How does a binder get a grip on a surface built mostly of beta strands? The site on this FHA domain-containing protein from Inquilinus sp. mixes greasy side chains, acidic ones and polar backbone. Covering the greasy parts can pay, but any polar group that loses its water needs a new partner.

The target: MGDRVQSIVIGRDERCDLIISSYFASRRHAVVEKRRDRFILTDESSNGTFVVPRQSAEIYLKRESLPLIGRGTISLGAAPGGDDAHTIDYAIGPPD

The starting binder, a nanobody of 112 residues: EVQLVESGGGLVQAGGSLRLSCVASGIDIRYHLMAWYRQPPGNERDWVATIYLDFTFYADSVKGRFTVSRDNAKNTLYLQMNSLEPEDTATYYCWDRKYNIWGQGTLVTVSS

A model of the two together, with the target as the first chain:
Amino acid sequence: MGDRVQSIVIGRDERCDLIISSYFASRRHAVVEKRRDRFILTDESSNGTFVVPRQSAEIYLKRESLPLIGRGTISLGAAPGGDDAHTIDYAIGPPD
Amino acid sequence: EVQLVESGGGLVQAGGSLRLSCVASGIDIRYHLMAWYRQPPGNERDWVATIYLDFTFYADSVKGRFTVSRDNAKNTLYLQMNSLEPEDTATYYCWDRKYNIWGQGTLVTVSS
Repeated sequence: MGDRVQSIVIGRDERCDLIISSYFASRRHAVVEKRRDRFILTDESSNGTFVVPRQSAEIYLKRESLPLIGRGTISLGAAPGGDDAHTIDYAIGPPD
Repeated sequence: EVQLVESGGGLVQAGGSLRLSCVASGIDIRYHLMAWYRQPPGNERDWVATIYLDFTFYADSVKGRFTVSRDNAKNTLYLQMNSLEPEDTATYYCWDRKYNIWGQGTLVTVSS
């Protein structure tokens, strides 16, 4: 338990596991937790989190949770688009 | 005793590919959160990709071009870099979260 990562903290703060230096991101913006056989993304931010699963509509999270399945993008505090330093691509499972 | 050693860097033309390796010794990396970072010349170290169990995360700047993976039998972390651009020129480092240790880095130079 203490030897394994059970959660991934995403944000601007240097103590996060994924540090995203973007004006739109909160210091502690979102957390991805492993719960049994799934990974759950939870928004903890001021501006919310935008999730675009592959070939799906955009989902906006504000203090809400979403299971991450397959592939997609997570955008911190603003929607994805153009030249976005606040956007993260995620993938679950073996490479391609 | 605990070490991460990167290799596979070099000079490559734009559009080319390289595969970086990070061999871990003294630790078993199977269940560790590990990441690749890069430091362009004269700039700060930037996040590139993270792997944890079956999860991978990528910076937007490398999406669709880079793939992070792990071979548990070889205790090795990989970064497959395709469609390389001059902006990818940097020293690439692997990082283990649990021990907060870095490798020594491997230089990648992408020419036009």

Every structure and binding outcome here comes from computation, not experiment. Residues are numbered sequentially along each chain, not by an antibody scheme. Each design makes one swap in the parent, the best binder so far. The first parent has no reliable pose on the target.

Q: Is R97L, in CDR3, predicted to weaken binding?

A: Yes, it is. Leucine replaces a long, positive side chain with a shorter, oily one. Neither version docks convincingly, so no contact explains the drop.

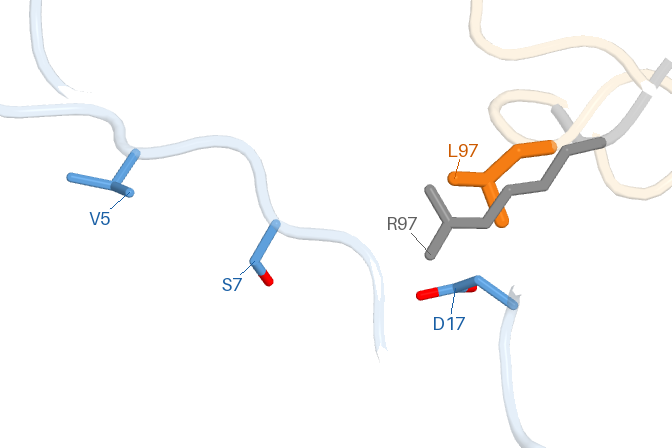
R97L near target V5, S7 and D17, with the old side chain gray, the new one orange and target residues blue. In every panel, a dashed line is a polar contact in that particular model; the description keeps to bonds found in a majority of the models.

Q: Would trading the parent for Y52D, in CDR2, improve predicted binding?

A: No, it's a setback. An aromatic ring gives way to a small acid, and the pose stays too uncertain to say why that hurts.

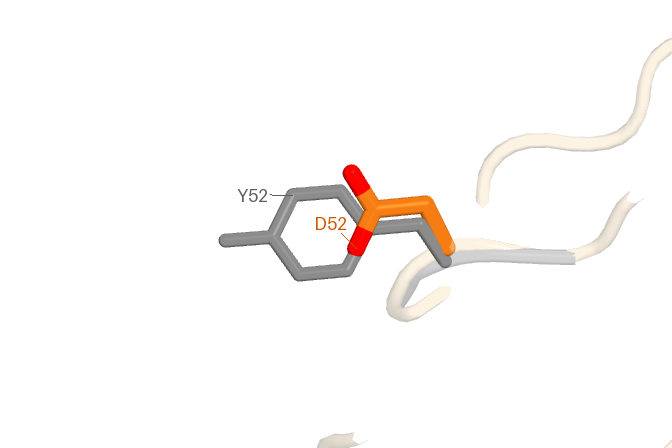
Y52D, with the old binder laid onto the new pose and no target residue close enough to draw.

Q: Up, down or flat: what does R97Y do to predicted binding?

A: Down. Like leucine, tyrosine removes the positive charge. That may be the common cause, but there is no trustworthy pose to check.

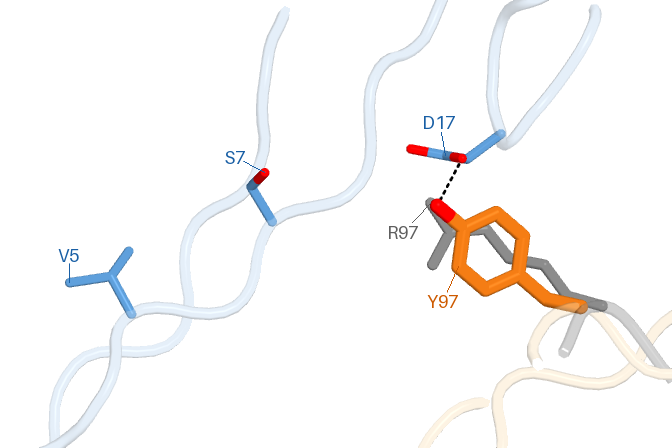
R97Y near target V5, S7 and D17.

Q: Does L33F, in CDR1, weaken binding in the model?

A: Yes, it does. The side chain stays hydrophobic and grows bulkier, but the binder still has no settled placement, leaving the cause open.

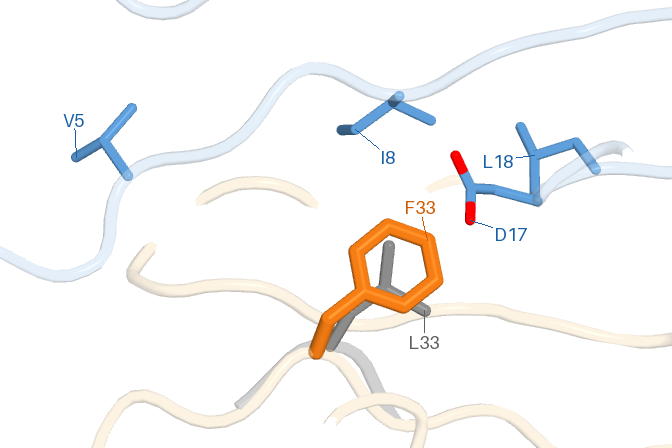
L33F near target V5, I8, D17 and L18.

Q: Would Y31E, also in CDR1, be expected to improve on the parent?

A: No, it's a lateral move. Exchanging a ring for a negative charge leaves the docking unresolved, and the starting binder remains the parent.

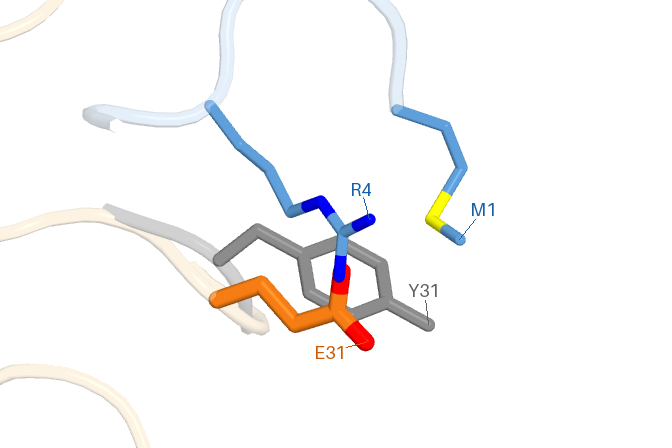
Y31E near target M1 and R4.

Q: Up, down or flat: where does F55V, in CDR2, send predicted binding?

A: Up, by a lot. A credible pose appears, with the binder's V55 nestled against target F39 and I92. Valine is compact, hydrophobic and comfortable in a strand, so it plausibly fits where phenylalanine is too large. F55V becomes the parent.

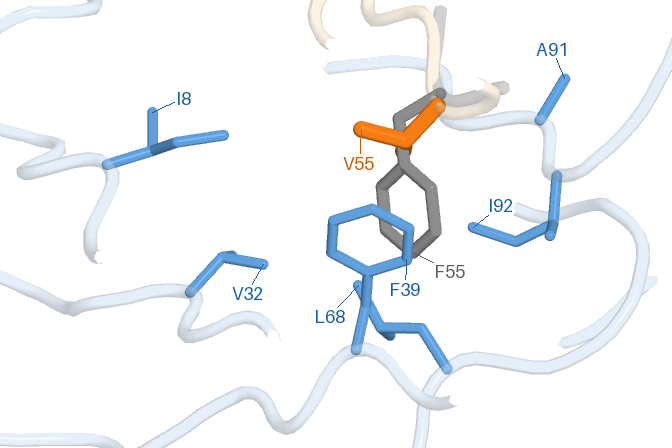
F55V among target residues including F39, A91 and I92.

Q: Is Y31H predicted to weaken binding?

A: No, binding looks unaffected. The tyrosine only grazes target D3, and histidine makes no lasting contact. Together with Y31E, this suggests the position contributes little. The parent stays.

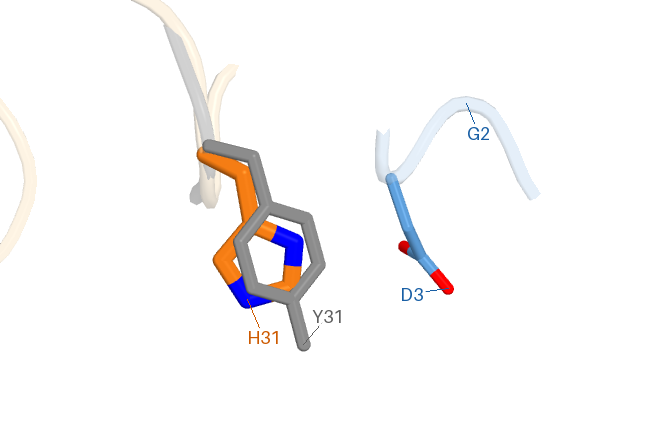
Y31H near target G2 and D3.

Q: Would replacing the parent with A59Y, in CDR2, improve modelled binding?

A: Yes, it's an improvement. Alanine just brushes target T87, whereas tyrosine lies against target I20 and H86 and hydrogen bonds to H86. A ring with a polar tip seems well suited to that mixed patch.

Elsewhere, the binder's Y37 and D60 gain hydrogen bonds to the backbone of target D17 and T87, respectively, and its K63 forms a salt bridge with target D89. A59Y is carried forward.

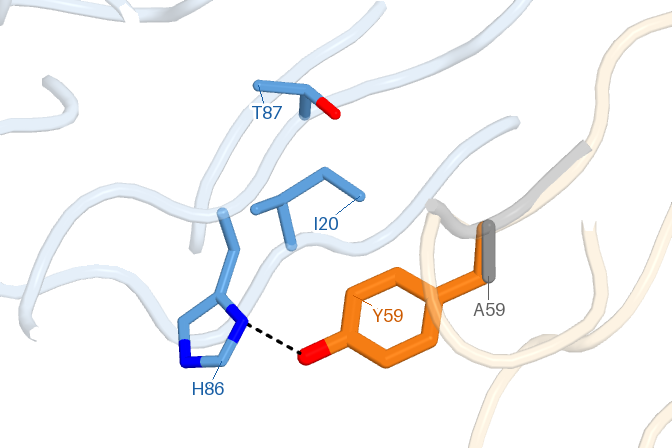
A59Y with target I20, H86 and T87.

Q: Up, down or flat: how does F57T, in CDR2, affect predicted binding?

A: Far down. The parent's F57 sits among target L18, V32, I88 and Y90, a largely hydrophobic cluster. With small, polar threonine there, the model no longer finds a dependable pose, suggesting that the ring is an anchor.

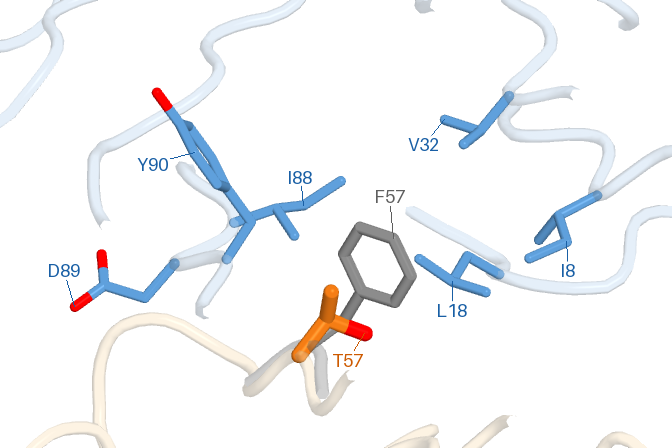
F57T laid onto the earlier design's pose, near target L18, V32, I88 and Y90.

Q: Is Y59H expected to weaken binding?

A: Yes, it is. Histidine only skims target I20, H86 and T87, giving up tyrosine's packing and its hydrogen bond to H86. Like alanine, it is probably too short to reach well.

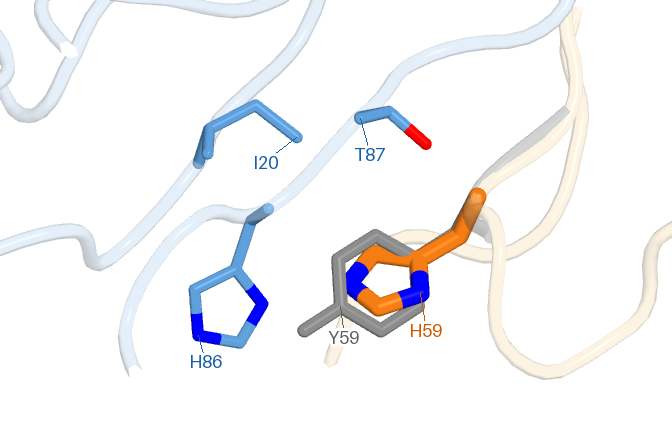
Y59H with target I20, H86 and T87.

Q: Would T50Y, in CDR2, give better predicted binding than the parent?

A: No, it's a large setback. Threonine rests on target L18. Tyrosine keeps that contact, adds packing on target D17 and hydrogen bonds to its backbone, while the binder's T56 gains a hydrogen bond to the backbone of target A91.

But the binder's L33 and Y52 lose hold of target V5, its Y37 loses the bond to D17, and its D60 ends up near the like charge of target D89. The big ring apparently buys local contacts by shifting the rest of the interface.

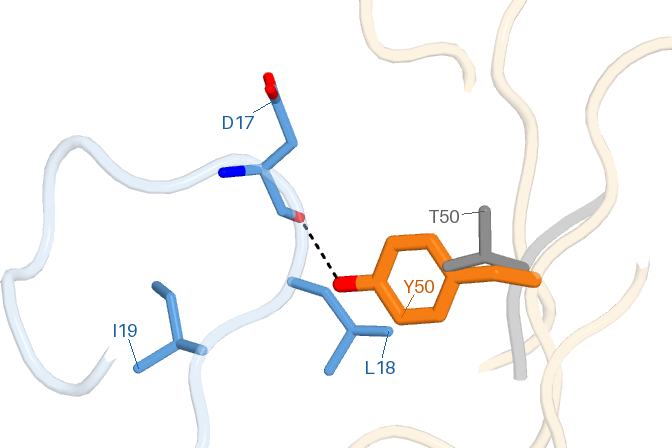
T50Y with target D17, L18 and I19.

Q: Up, down or flat: what is the prediction for binding with D54G, in CDR2?

A: Down. Both residues make a backbone-to-backbone hydrogen bond with target G93, and the binder even gains packing, Y37 on target I19 and W95 on target D17. The contacts don't account for the loss, though glycine may leave the loop too flexible.

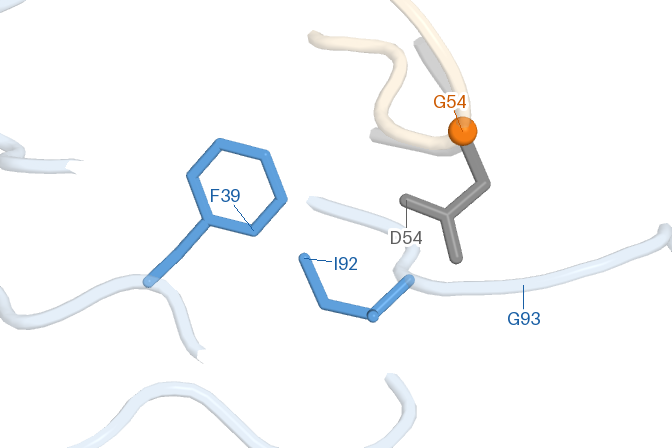
D54G near target F39, I92 and G93.

Q: Does F57L weaken modelled binding?

A: Yes, sharply. Leucine still touches target L18, I88 and Y90 but misses V32. The binder's L33 also loses target V5, while its D54 gains packing on target G93. Taken with F57T, this suggests that greasiness alone is not enough and the cluster needs the ring's size and shape.

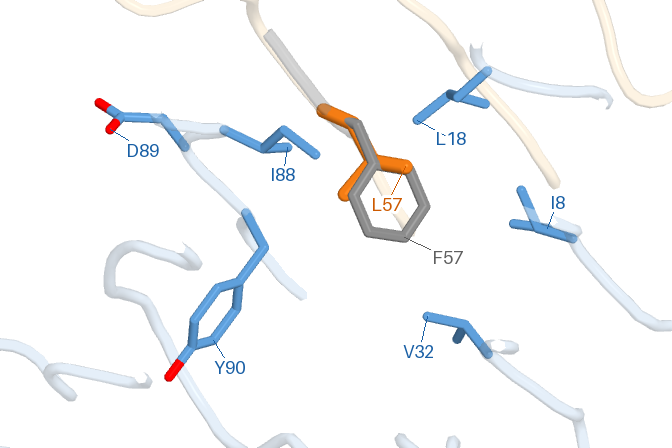
F57L among target L18, V32, I88 and Y90.

Q: Would exchanging the parent for T50I improve predicted binding?

A: Yes, it's a step up. Isoleucine packs on target L18 as threonine does, with a similar branched shape but no hydroxyl. That likely suits a leucine neighbor, without tyrosine's bulk.

The binder's W47 moves from target I20 to I19, packing there and hydrogen bonding to its backbone, and its L53 picks up target F39. The design wins despite losing the bond from binder Y37 to target D17 and the salt bridge from binder K63 to target D89. T50I joins the parent.

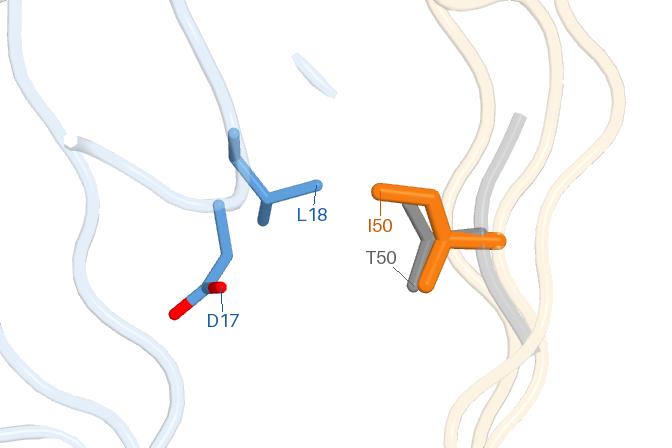
T50I with target D17 and L18.

Q: Up, down or flat: how does R97L affect predicted binding in this parent?

A: Down, steeply. Here the arginine packs against target D17, forms a salt bridge with it and hydrogen bonds to the backbone of target S7. Leucine's side chain can make neither polar interaction, and the pose becomes unreliable. The earlier losses with leucine and tyrosine fit a need for that charged tip.

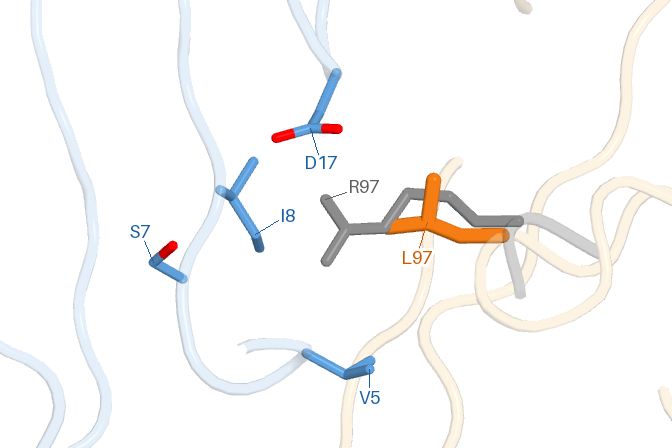
R97L near target V5, S7, I8 and D17.

Q: Is D54S predicted to weaken binding?

A: No, binding looks about the same. Serine keeps the backbone hydrogen bond to target G93 and adds some packing on it. The charge thus seems dispensable, and glycine's trouble may be its lack of any side chain. The parent keeps D54.

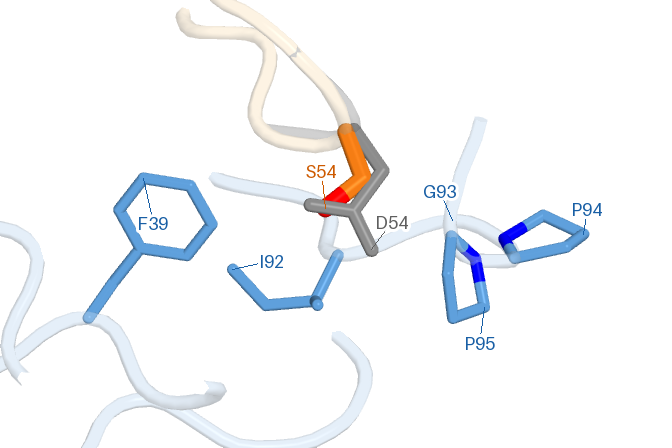
D54S near target F39, I92, G93 and P94.

The best design carries F55V, A59Y and T50I. It has a confidently modelled interface and is predicted to bind far better than the start.

Its sequence: EVQLVESGGGLVQAGGSLRLSCVASGIDIRYHLMAWYRQPPGNERDWVAIIYLDVTFYYDSVKGRFTVSRDNAKNTLYLQMNSLEPEDTATYYCWDRKYNIWGQGTLVTVSS

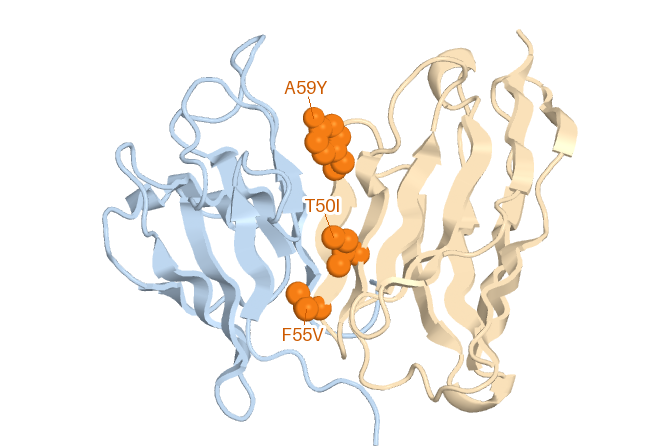
The final complex, with the target pale blue, the binder pale orange and side chains that differ from the start as orange spheres.

So what does this target want? The predictions favor a binder that pairs with it like an extra strand: binder D54, T56, Y58 and D60 make backbone hydrogen bonds to target G93, A91, D89 and T87, respectively.

Along that strand, they favor compact valine at binder position 55 against target F39 and I92, phenylalanine at 57 in the cluster around target L18, V32, I88 and Y90, and tyrosine at 59 to reach target I20 and H86. Isoleucine at 50 covers target L18, and arginine at 97 meets target D17. The binder's L33, W47, Y52 and L53 add further packing, while position 31 looks tolerant and 54 accepts aspartate or serine.

The predictions argue against large rings at binder positions 50 and 55, smaller side chains at 57 and 59, glycine at 54, and leucine or tyrosine at 97.